The target is the HTH OST-type domain of bovine meiosis regulator and mRNA stability factor 1.

Target sequence (residues unprefixed): SLYLFAKNVRSLLHTYHYQQLFLHEFSMAYSKYVGETLQPKTYGFSSVEELLGAIPQVVWIKGHGHKRIVVLKND

Starting antibody Fv (heavy chain H:, light chain L:, each numbered sequentially): VH: QVQLQQWGAGLLKPSETLSLTCAVYGGPFNFHLWSWIRQPPGKGLEWIGEIYNGEYTNYNPSLKSRVTMSVDTSKNQFSLKVSSVTAADTAVYFCARFDEYIQALDVWGKGTTVTVSS VL: QSVLTQPPSASGTPGQRVSISCSGSSSIIERTDVWWYQQLPGTAPKLLIFDDNKRPSGVPDRFSGSKSGTSASLAISGLRSEDEADYYCAADDDGTYAVVFGTGTKVTVL

The two are predicted to dock like this:
Amino acid sequence: SLYLFAKNVRSLLHTYHYQQLFLHEFSMAYSKYVGETLQPKTYGFSSVEELLGAIPQVVWIKGHGHKRIVVLKND
Amino acid sequence: QVQLQQWGAGLLKPSETLSLTCAVYGGPFNFHLWSWIRQPPGKGLEWIGEIYNGEYTNYNPSLKSRVTMSVDTSKNQFSLKVSSVTAADTAVYFCARFDEYIQALDVWGKGTTVTVSS
Amino acid sequence: QSVLTQPPSASGTPGQRVSISCSGSSSIIERTDVWWYQQLPGTAPKLLIFDDNKRPSGVPDRFSGSKSGTSASLAISGLRSEDEADYYCAADDDGTYAVVFGTGTKVTVL
């Protein structure tokens, strides 16, 4: 479910020094953290970007192109 | 404190391949964006390209047909090759780090002068 | 590829304020973050401004950045002789995400 995804994302980002990581590393980092491959289609989205856009209360995306980062809100 | 130390051949003949190496000290190498920038004598800065973990590269479109960047993670080094050099490739070449937190090129090497003879 | 245009030179006397413009030929400045770099003679560039108007640690607050529409500006207040250098703006190209440096401005302290 989307709420479980959001909880896992918050937990994952708290393991990072600045609670952020490159967007292009997100899928692998999440999959390794949870123990199973992240598939945006399971949540009804065509991409990791769209999936993350569905939890704007938890994260936002900053930057451009391959320099984009996923940043934890609050804290 | 992250420091970058760079080296490579400084004098080339036309048509040779330019090859420069940059070593990273005092900070992590993996999962960072590494860049090359050049500056012809008396002219401005020109971005050459960037590399992330050997998987992702993005090159200046005007140079990309002649440019290859690579990493050696066992030595914390990244390298630049520019093929088929001409006098127009004479420049000071800098390596630099793109810091993900501040989203900027924040640490630069001291530069390596490369001269292509006529 | 986008071009970022700066005046070739600017000058002032000690204590004055000098401003350097940076304008994009394709509205690049409007869509991306703008960086500013200082290059003292014979040295590598040094980051002065990131994210349009933020200073890294160690950069004096007399350096300030701003952005309006398709133009960005670097201001140096309280001009000092050590500010004599070349200054470059930079931004990501909107289409290729290649970094584009401005044409550069030589600041002279009179």
């Amino acid at each position: 479910s989307l709420y479980l995804f959001a909880k896992n994302v918050r937990s994952l980002l708290h393991t990072y020094h600045y609670q952020q990581l490159f967007l292009h590393e997100f899928s692998m980092a999440y999959s390794k953290y949870v123990g199973e491959t992240l598939q945006p289609k399971t949540y009804g989205f065509s991409s990791v970007e769209e999936l993350l856009g569905a939890i704007p209360q938890v994260v936002w995306i900053k930057g451009h192109g391959h320099k984009r980062i996923v940043v934890l809100k609050n804290d | 404190q992250v420091q970058l130390q760079q080296w490579g051949a400084g004098l080339l003949k036309p048509s040779e391949t330019l090859s420069l190496t940059c070593a990273v000290y005092g900070g992590p190498f993996n999962f960072h964006l590494w860049s090359w920038i050049r500056q012809p004598p008396g002219k401005g800065l020109e971005w050459i390209g960037e590399i992330y973990n050997g998987e992702y590269t993005n090159y200046n479109p005007s140079l990309k047909s002649r440019v290859t960047m690579s990493v050696d993670t066992s030595k914390n080094q990244f390298s630049l090759k520019v093929s088929s050099v001409t006098a127009a490739d004479t420049a000071v070449y800098f390596c630099a780090r793109f810091d993900e937190y501040i989203q900027a090129l924040d640490v630069w090497g001291k530069g390596t002068t490369v001269t292509v003879s006529s | 590829q986008s071009v970022l245009t700066q005046p070739p030179s600017a000058s002032g006397t000690p204590g004055q304020r000098v401003s350097i413009s940076c304008s994009g030929s394709s509205s690049i400045i409007e869509r991306t973050d703008v960086w500013w770099y200082q290059q003292l003679p014979g040295t590598a560039p040094k980051l002065l401004i990131f994210d349009d108007n933020k200073r890294p640690s160690g950069v004096p607050d007399r350096f300030s950045g701003s952005k309006s529409g398709t133009s960005a500006s670097l201001a140096i207040s309280g001009l000092r002789s050590e500010d004599e250098a070349d200054y470059y703006c930079a931004a990501d190209d909107d289409g290729t995400y290649a970094v584009v440096f401005g044409t550069g401005t030589k600041v002279t302290v009179l």

All structures and binding effects here are computed and would need experiments to confirm them.

## Variant 1

The starting design, our first template, receives E to H at position H:50, F to Q at H:98 and D to E at L:92. Both original acids form salt bridges with K67, H:F98 rests against it, and H:E50 also hydrogen-bonds to H66. Is predicted binding tighter, looser or the same?

Looser. No reliable pose emerges, but disturbing K67's partners may be the cost.

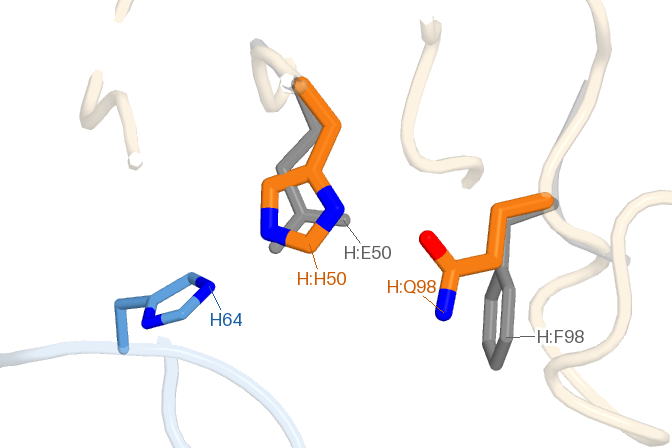
E to H at H:50 and F to Q at H:98 near H64, with old side chains gray, new ones orange and target residues blue. The close-ups each come from a single predicted structure, whose polar contacts are dashed; a bond that most other predictions lack is treated as absent in the text.

## Variant 2

The mutations are Q to W at position H:103, T to S at L:32 and D to Y at L:33. H:Q103 hydrogen-bonds to K67's backbone and touches I69; L:T32 contacts H64, which L:D33 only grazes. Does the binder hold on more or less avidly?

Less avidly, the prediction suggests. The pose is too uncertain to explain why.

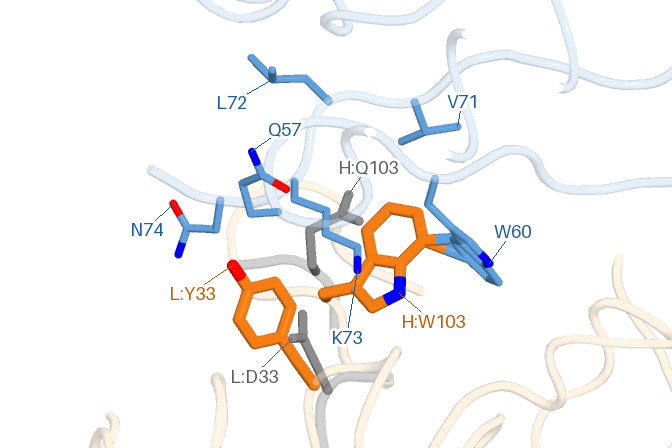
Q to W at H:103 and D to Y at L:33, with target residues including W60 and V71.

## Variant 3

L:V99 just brushes K67. Would you expect V to W at position L:99 to help engagement?

No, it is predicted to hinder it. Tryptophan may be too bulky here, though its placement is unresolved.

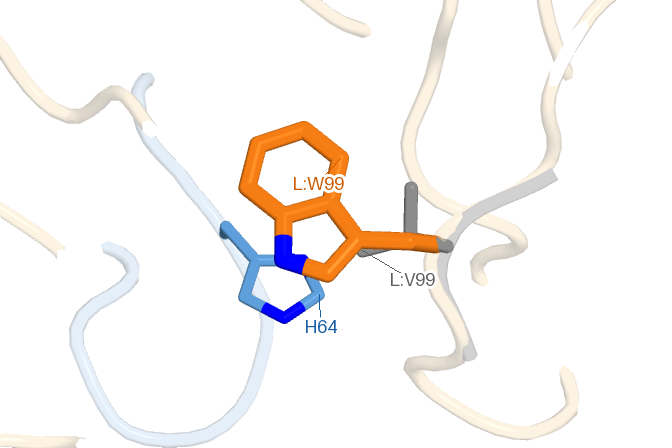
V to W at L:99, with target H64.

## Variant 4

Does Q to E at position H:103, which contacts I69 and K67's backbone, improve on the template's affinity?

No, predicted affinity is about equal. The new contacts are uncertain, but glutamate's similar size may make it tolerable.

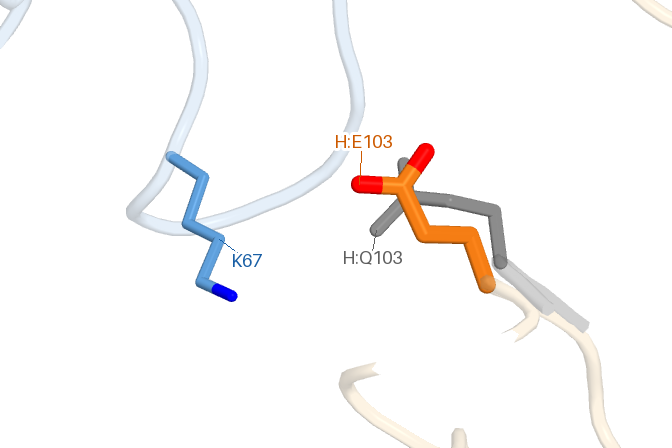
Q to E at H:103, with target K67.

## Variant 5

This variant combines Y to K at position H:52, F to E at H:98 and T to N at L:32. H:Y52 lies against F22, H24 and E25, hydrogen-bonding to the last; H:F98 touches K67, and L:T32 touches H64. Is it worth pursuing?

Not for binding, which is predicted to stay similar. H:E98 adds a salt bridge to K67 and L:N32 still meets H64, but H:K52 keeps only F22, and H:E50 and H:N58 lose H66. Gains and losses may cancel.

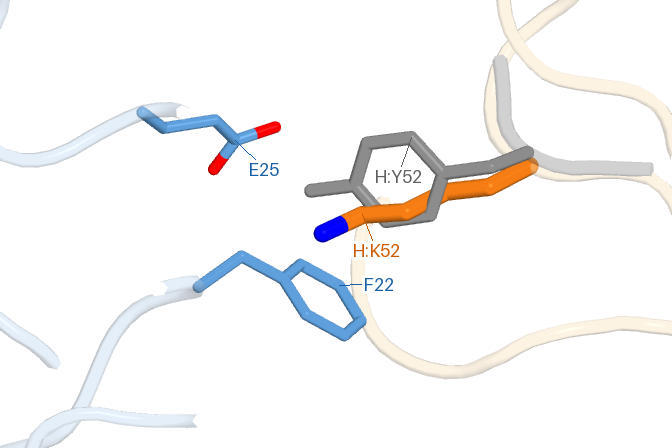
Y to K at H:52, with target F22 and E25.

## Variant 6

L:D51 lies at the edge of contact with K62. What is your verdict on D to K at position L:51: tighter, looser or the same?

Looser, by prediction. Repulsion between the lysines is plausible, though no dependable pose shows it.

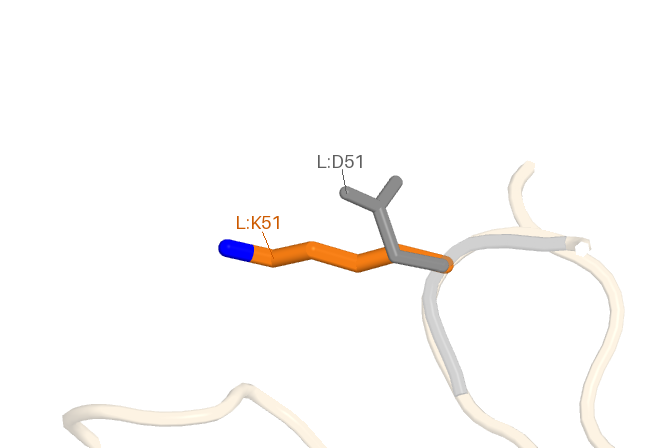
D to K at L:51, with no target residue close enough to draw.

## Variant 7

H:Y101 touches Y18, L:T32 touches H64, and L:D92 pairs with K67. After Y to L at position H:101, T to L at L:32 and D to Q at L:92, is binding more or less avid?

Less avid, as modelled. Without a trustworthy pose, the cause remains open.

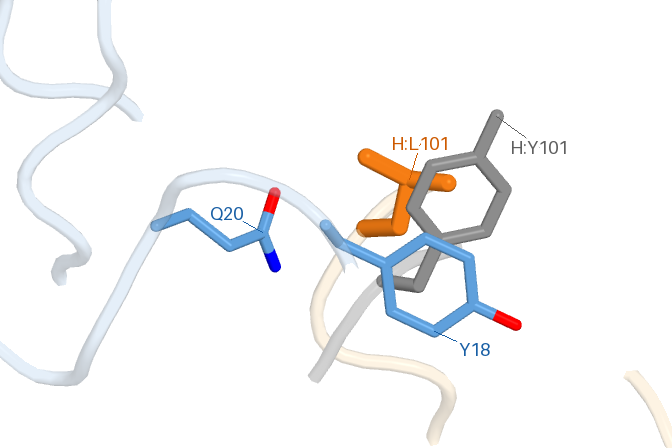
Y to L at H:101, with target Y18 and Q20.

## Variant 8

L:Y97 rests against H64 and G65. Should Y to D at position L:97 help engagement?

Yes, it is predicted to help, and this becomes the template. L:D97 contacts H66 and hydrogen-bonds to its backbone. H:L33 and L:D92 gain packing against K67, while H:E50 and H:N58 lose theirs against H66. A short hydrogen-bond acceptor seems to suit this target loop better than a ring.

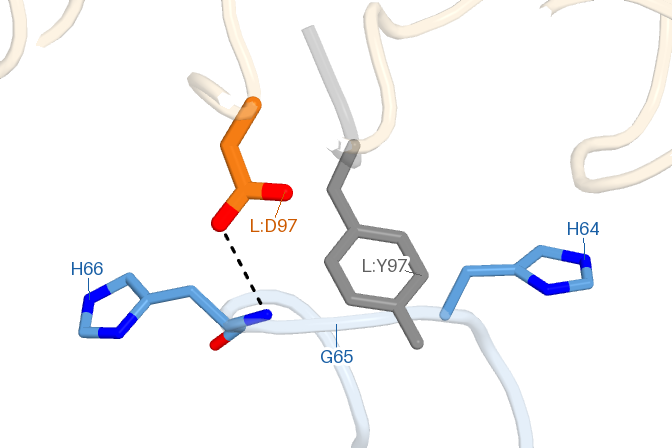
Y to D at L:97, with target H64, G65 and H66.

## Variant 9

Next come F to Q at position H:31, E to S at H:100 and D to N at L:92. In this template, H:F31 has no stable contact, H:E100 touches F22 and I69, and L:D92 salt-bridges K67. Does affinity improve?

Yes, predicted affinity is better, and all three carry forward. H:Q31 reaches Y18, H:S100 hydrogen-bonds to Q20 while keeping F22, and L:N92 hydrogen-bonds to K67. Any of these could contribute.

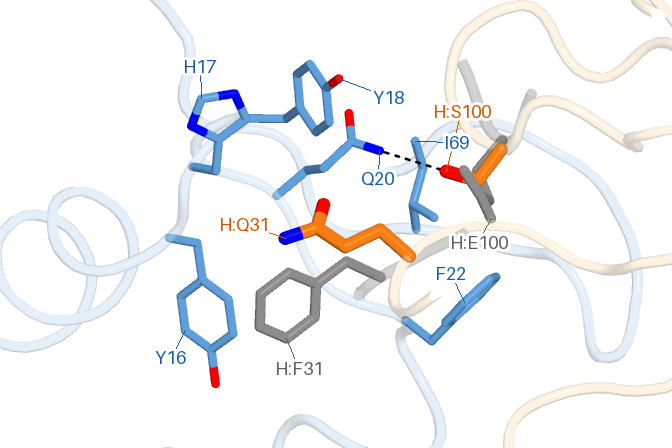
E to S at H:100 and F to Q at H:31, with target residues including Y18, Q20 and F22.

## Variant 10

Consider Y to I at position H:52, Q to E at H:103 and D to N at L:97. H:Y52 covers F22, H24 and E25; H:Q103 contacts K62, G63 and K67; L:D97 grips G65 through K67. Is this worth pursuing?

No, predicted binding is far worse, with no clear pose. The H:103 mutation is neutral on the starting template, which casts suspicion on the other two.

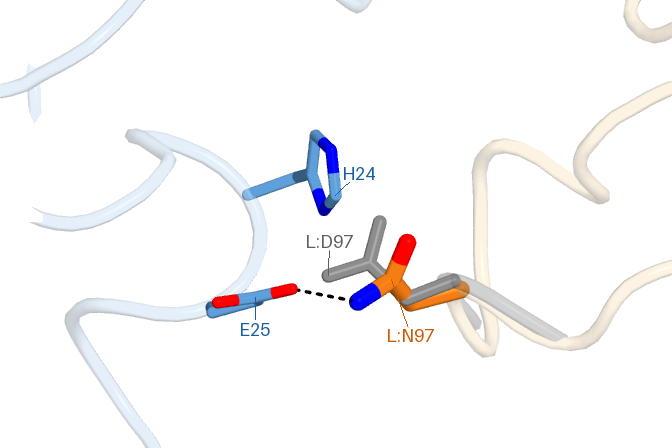
D to N at L:97, with target H24 and E25.

## Variant 11

H:Y56 leans on H66. Does Y to H at position H:56 make binding tighter, looser or the same?

About the same, as computed, so the template stays. The histidine meets H24 instead, and CDR-H1 gains contacts along Y16 to Y18, perhaps offsetting lost packing at H66 and K67.

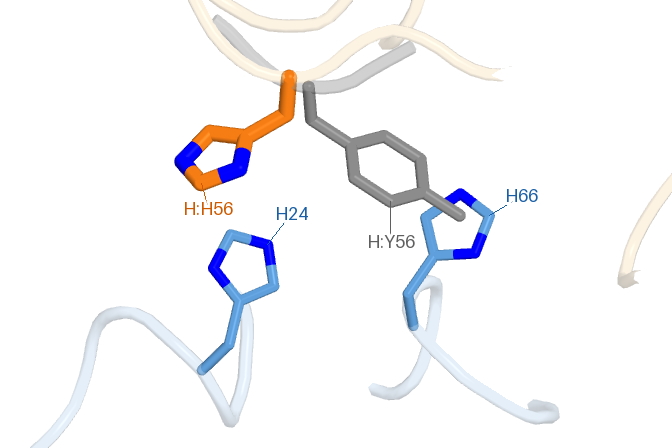
Y to H at H:56, with target H24 and H66.

## Variant 12

H:L33 touches F22 and K67, H:Y52 spans F22, H24 and E25, and L:N92 hydrogen-bonds to K67. After L to Q at position H:33, Y to L at H:52 and N to D at L:92, is binding more or less avid?

Far less avid, by prediction. L:D92 regains its salt bridge, but H:Q33 and H:L52 keep only F22, and H:E55 sits near the like-charged E25. Lost contacts and repulsion probably outweigh the bridge.

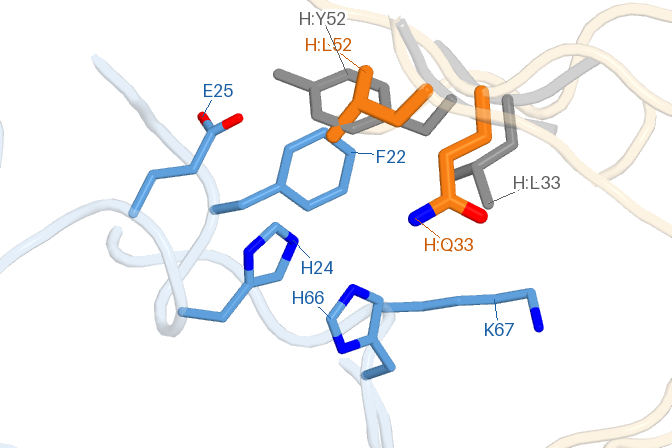
Y to L at H:52 and L to Q at H:33, with target residues including F22, E25 and K67.

## Variant 13

H:Y101 rests on Q20, and its backbone hydrogen-bonds to K62. Would Y to A at position H:101 help engagement?

No, modelled engagement seems unaffected. Alanine keeps the backbone bond, suggesting the ring adds little.

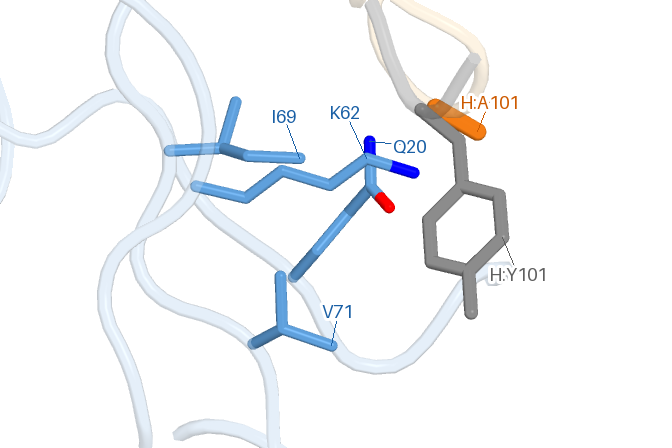
Y to A at H:101, with target Q20, K62, I69 and V71.

## Variant 14

Does Y to I at position H:56, replacing the ring against H66, give better affinity than the template has?

No, predicted affinity is probably poorer. Isoleucine only skims H24, although H:Y101 gains contacts with Y18. Since histidine is tolerated, a flat ring may fit better than a branched chain.

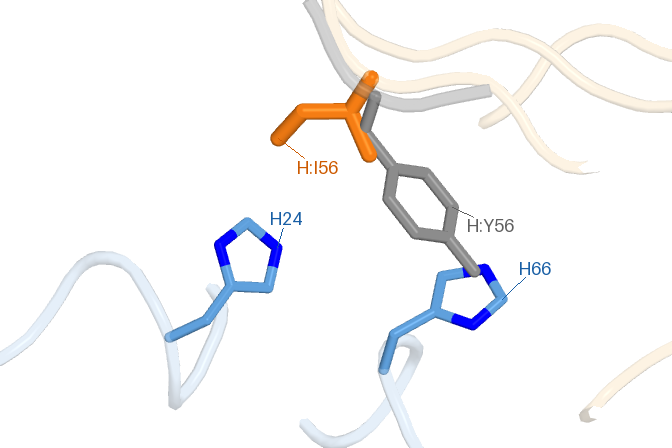
Y to I at H:56, with target H24 and H66.

## Variant 15

Is Y to N at position H:101, where tyrosine touches Q20 and the backbone bonds to K62, worth pursuing?

Not for binding, which is computed to be about unchanged. Asparagine hydrogen-bonds to Q20 and retains the backbone bond, again suggesting a permissive position.

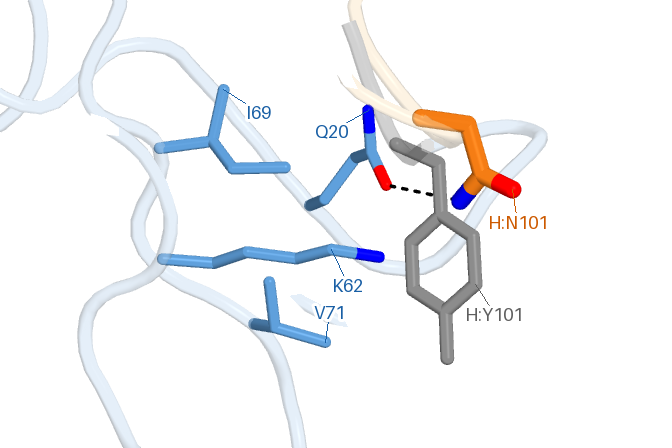
Y to N at H:101, with target Q20, K62, I69 and V71.

## Variant 16

H:S100 hydrogen-bonds to Q20 and touches F22. With S to I at position H:100, is binding tighter, looser or the same?

Much looser, in the prediction. Isoleucine contacts F22 and I69, but the Q20 bond disappears, as does the one between L:N92 and K67. Added nonpolar contact apparently cannot replace them.

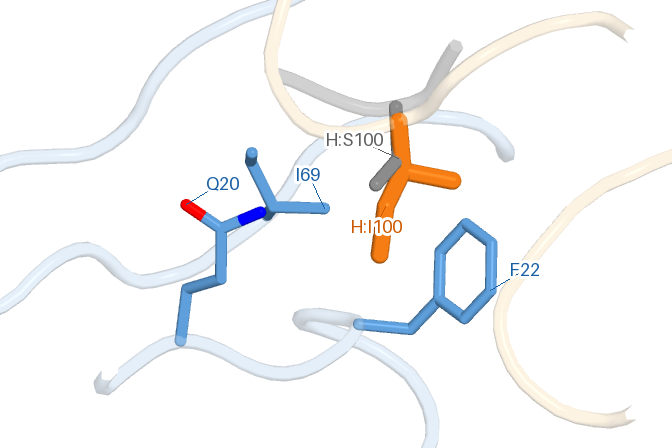
S to I at H:100, with target Q20, F22 and I69.

## Variant 17

H:Q31 touches Y18. After Q to Y at position H:31, does the binder hold on more or less avidly?

More avidly, the prediction suggests, and the mutation is kept. Tyrosine lies along Y16, H17 and Y18 and hydrogen-bonds to H17's backbone. Phenylalanine lacks a stable contact here in an earlier template, so the hydroxyl may help anchor the ring.

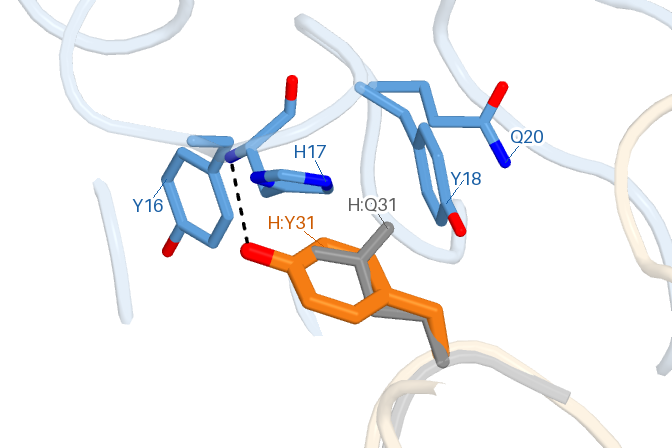
Q to Y at H:31, with target Y16, H17, Y18 and Q20.

## What the target favors

Variant 17 is the best overall, with far better predicted binding than the start and a moderately confident interface. It carries the new residues H:Y31, H:S100, L:N92 and L:D97.

Final sequence: VH: QVQLQQWGAGLLKPSETLSLTCAVYGGPFNYHLWSWIRQPPGKGLEWIGEIYNGEYTNYNPSLKSRVTMSVDTSKNQFSLKVSSVTAADTAVYFCARFDSYIQALDVWGKGTTVTVSS VL: QSVLTQPPSASGTPGQRVSISCSGSSSIIERTDVWWYQQLPGTAPKLLIFDDNKRPSGVPDRFSGSKSGTSASLAISGLRSEDEADYYCAANDDGTDAVVFGTGTKVTVL

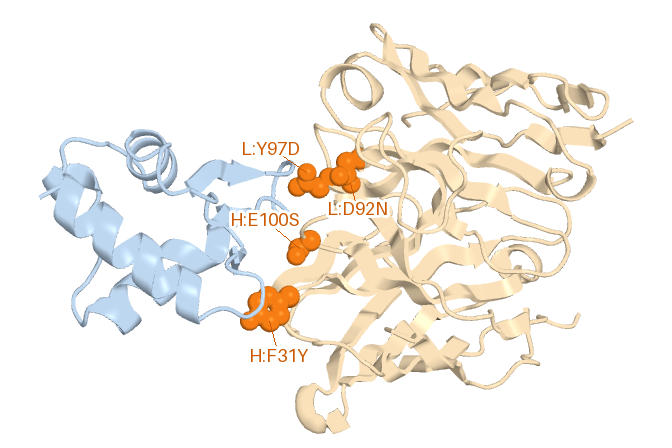
The final complex, with target pale blue, binder pale orange and mutated side chains as orange spheres.

The predictions favor tyrosine at H:31 against Y16 to Y18, a small polar residue at H:100 beside Q20, and aspartate at L:97 against H66's backbone. In the best design, K67 is surrounded by acidic H:E50, polar L:N92 and H:Q103, and nonpolar H:L33 and H:F98, though their separate contributions are unresolved.

They also favor keeping the acid at L:51 near K62 and probably rings at H:52 and H:56, although H:52 is only tested in combinations. H:101 bonds through its backbone and tolerates smaller side chains. The mutations to avoid are isoleucine at H:100 above all, lysine at L:51 and tryptophan at L:99.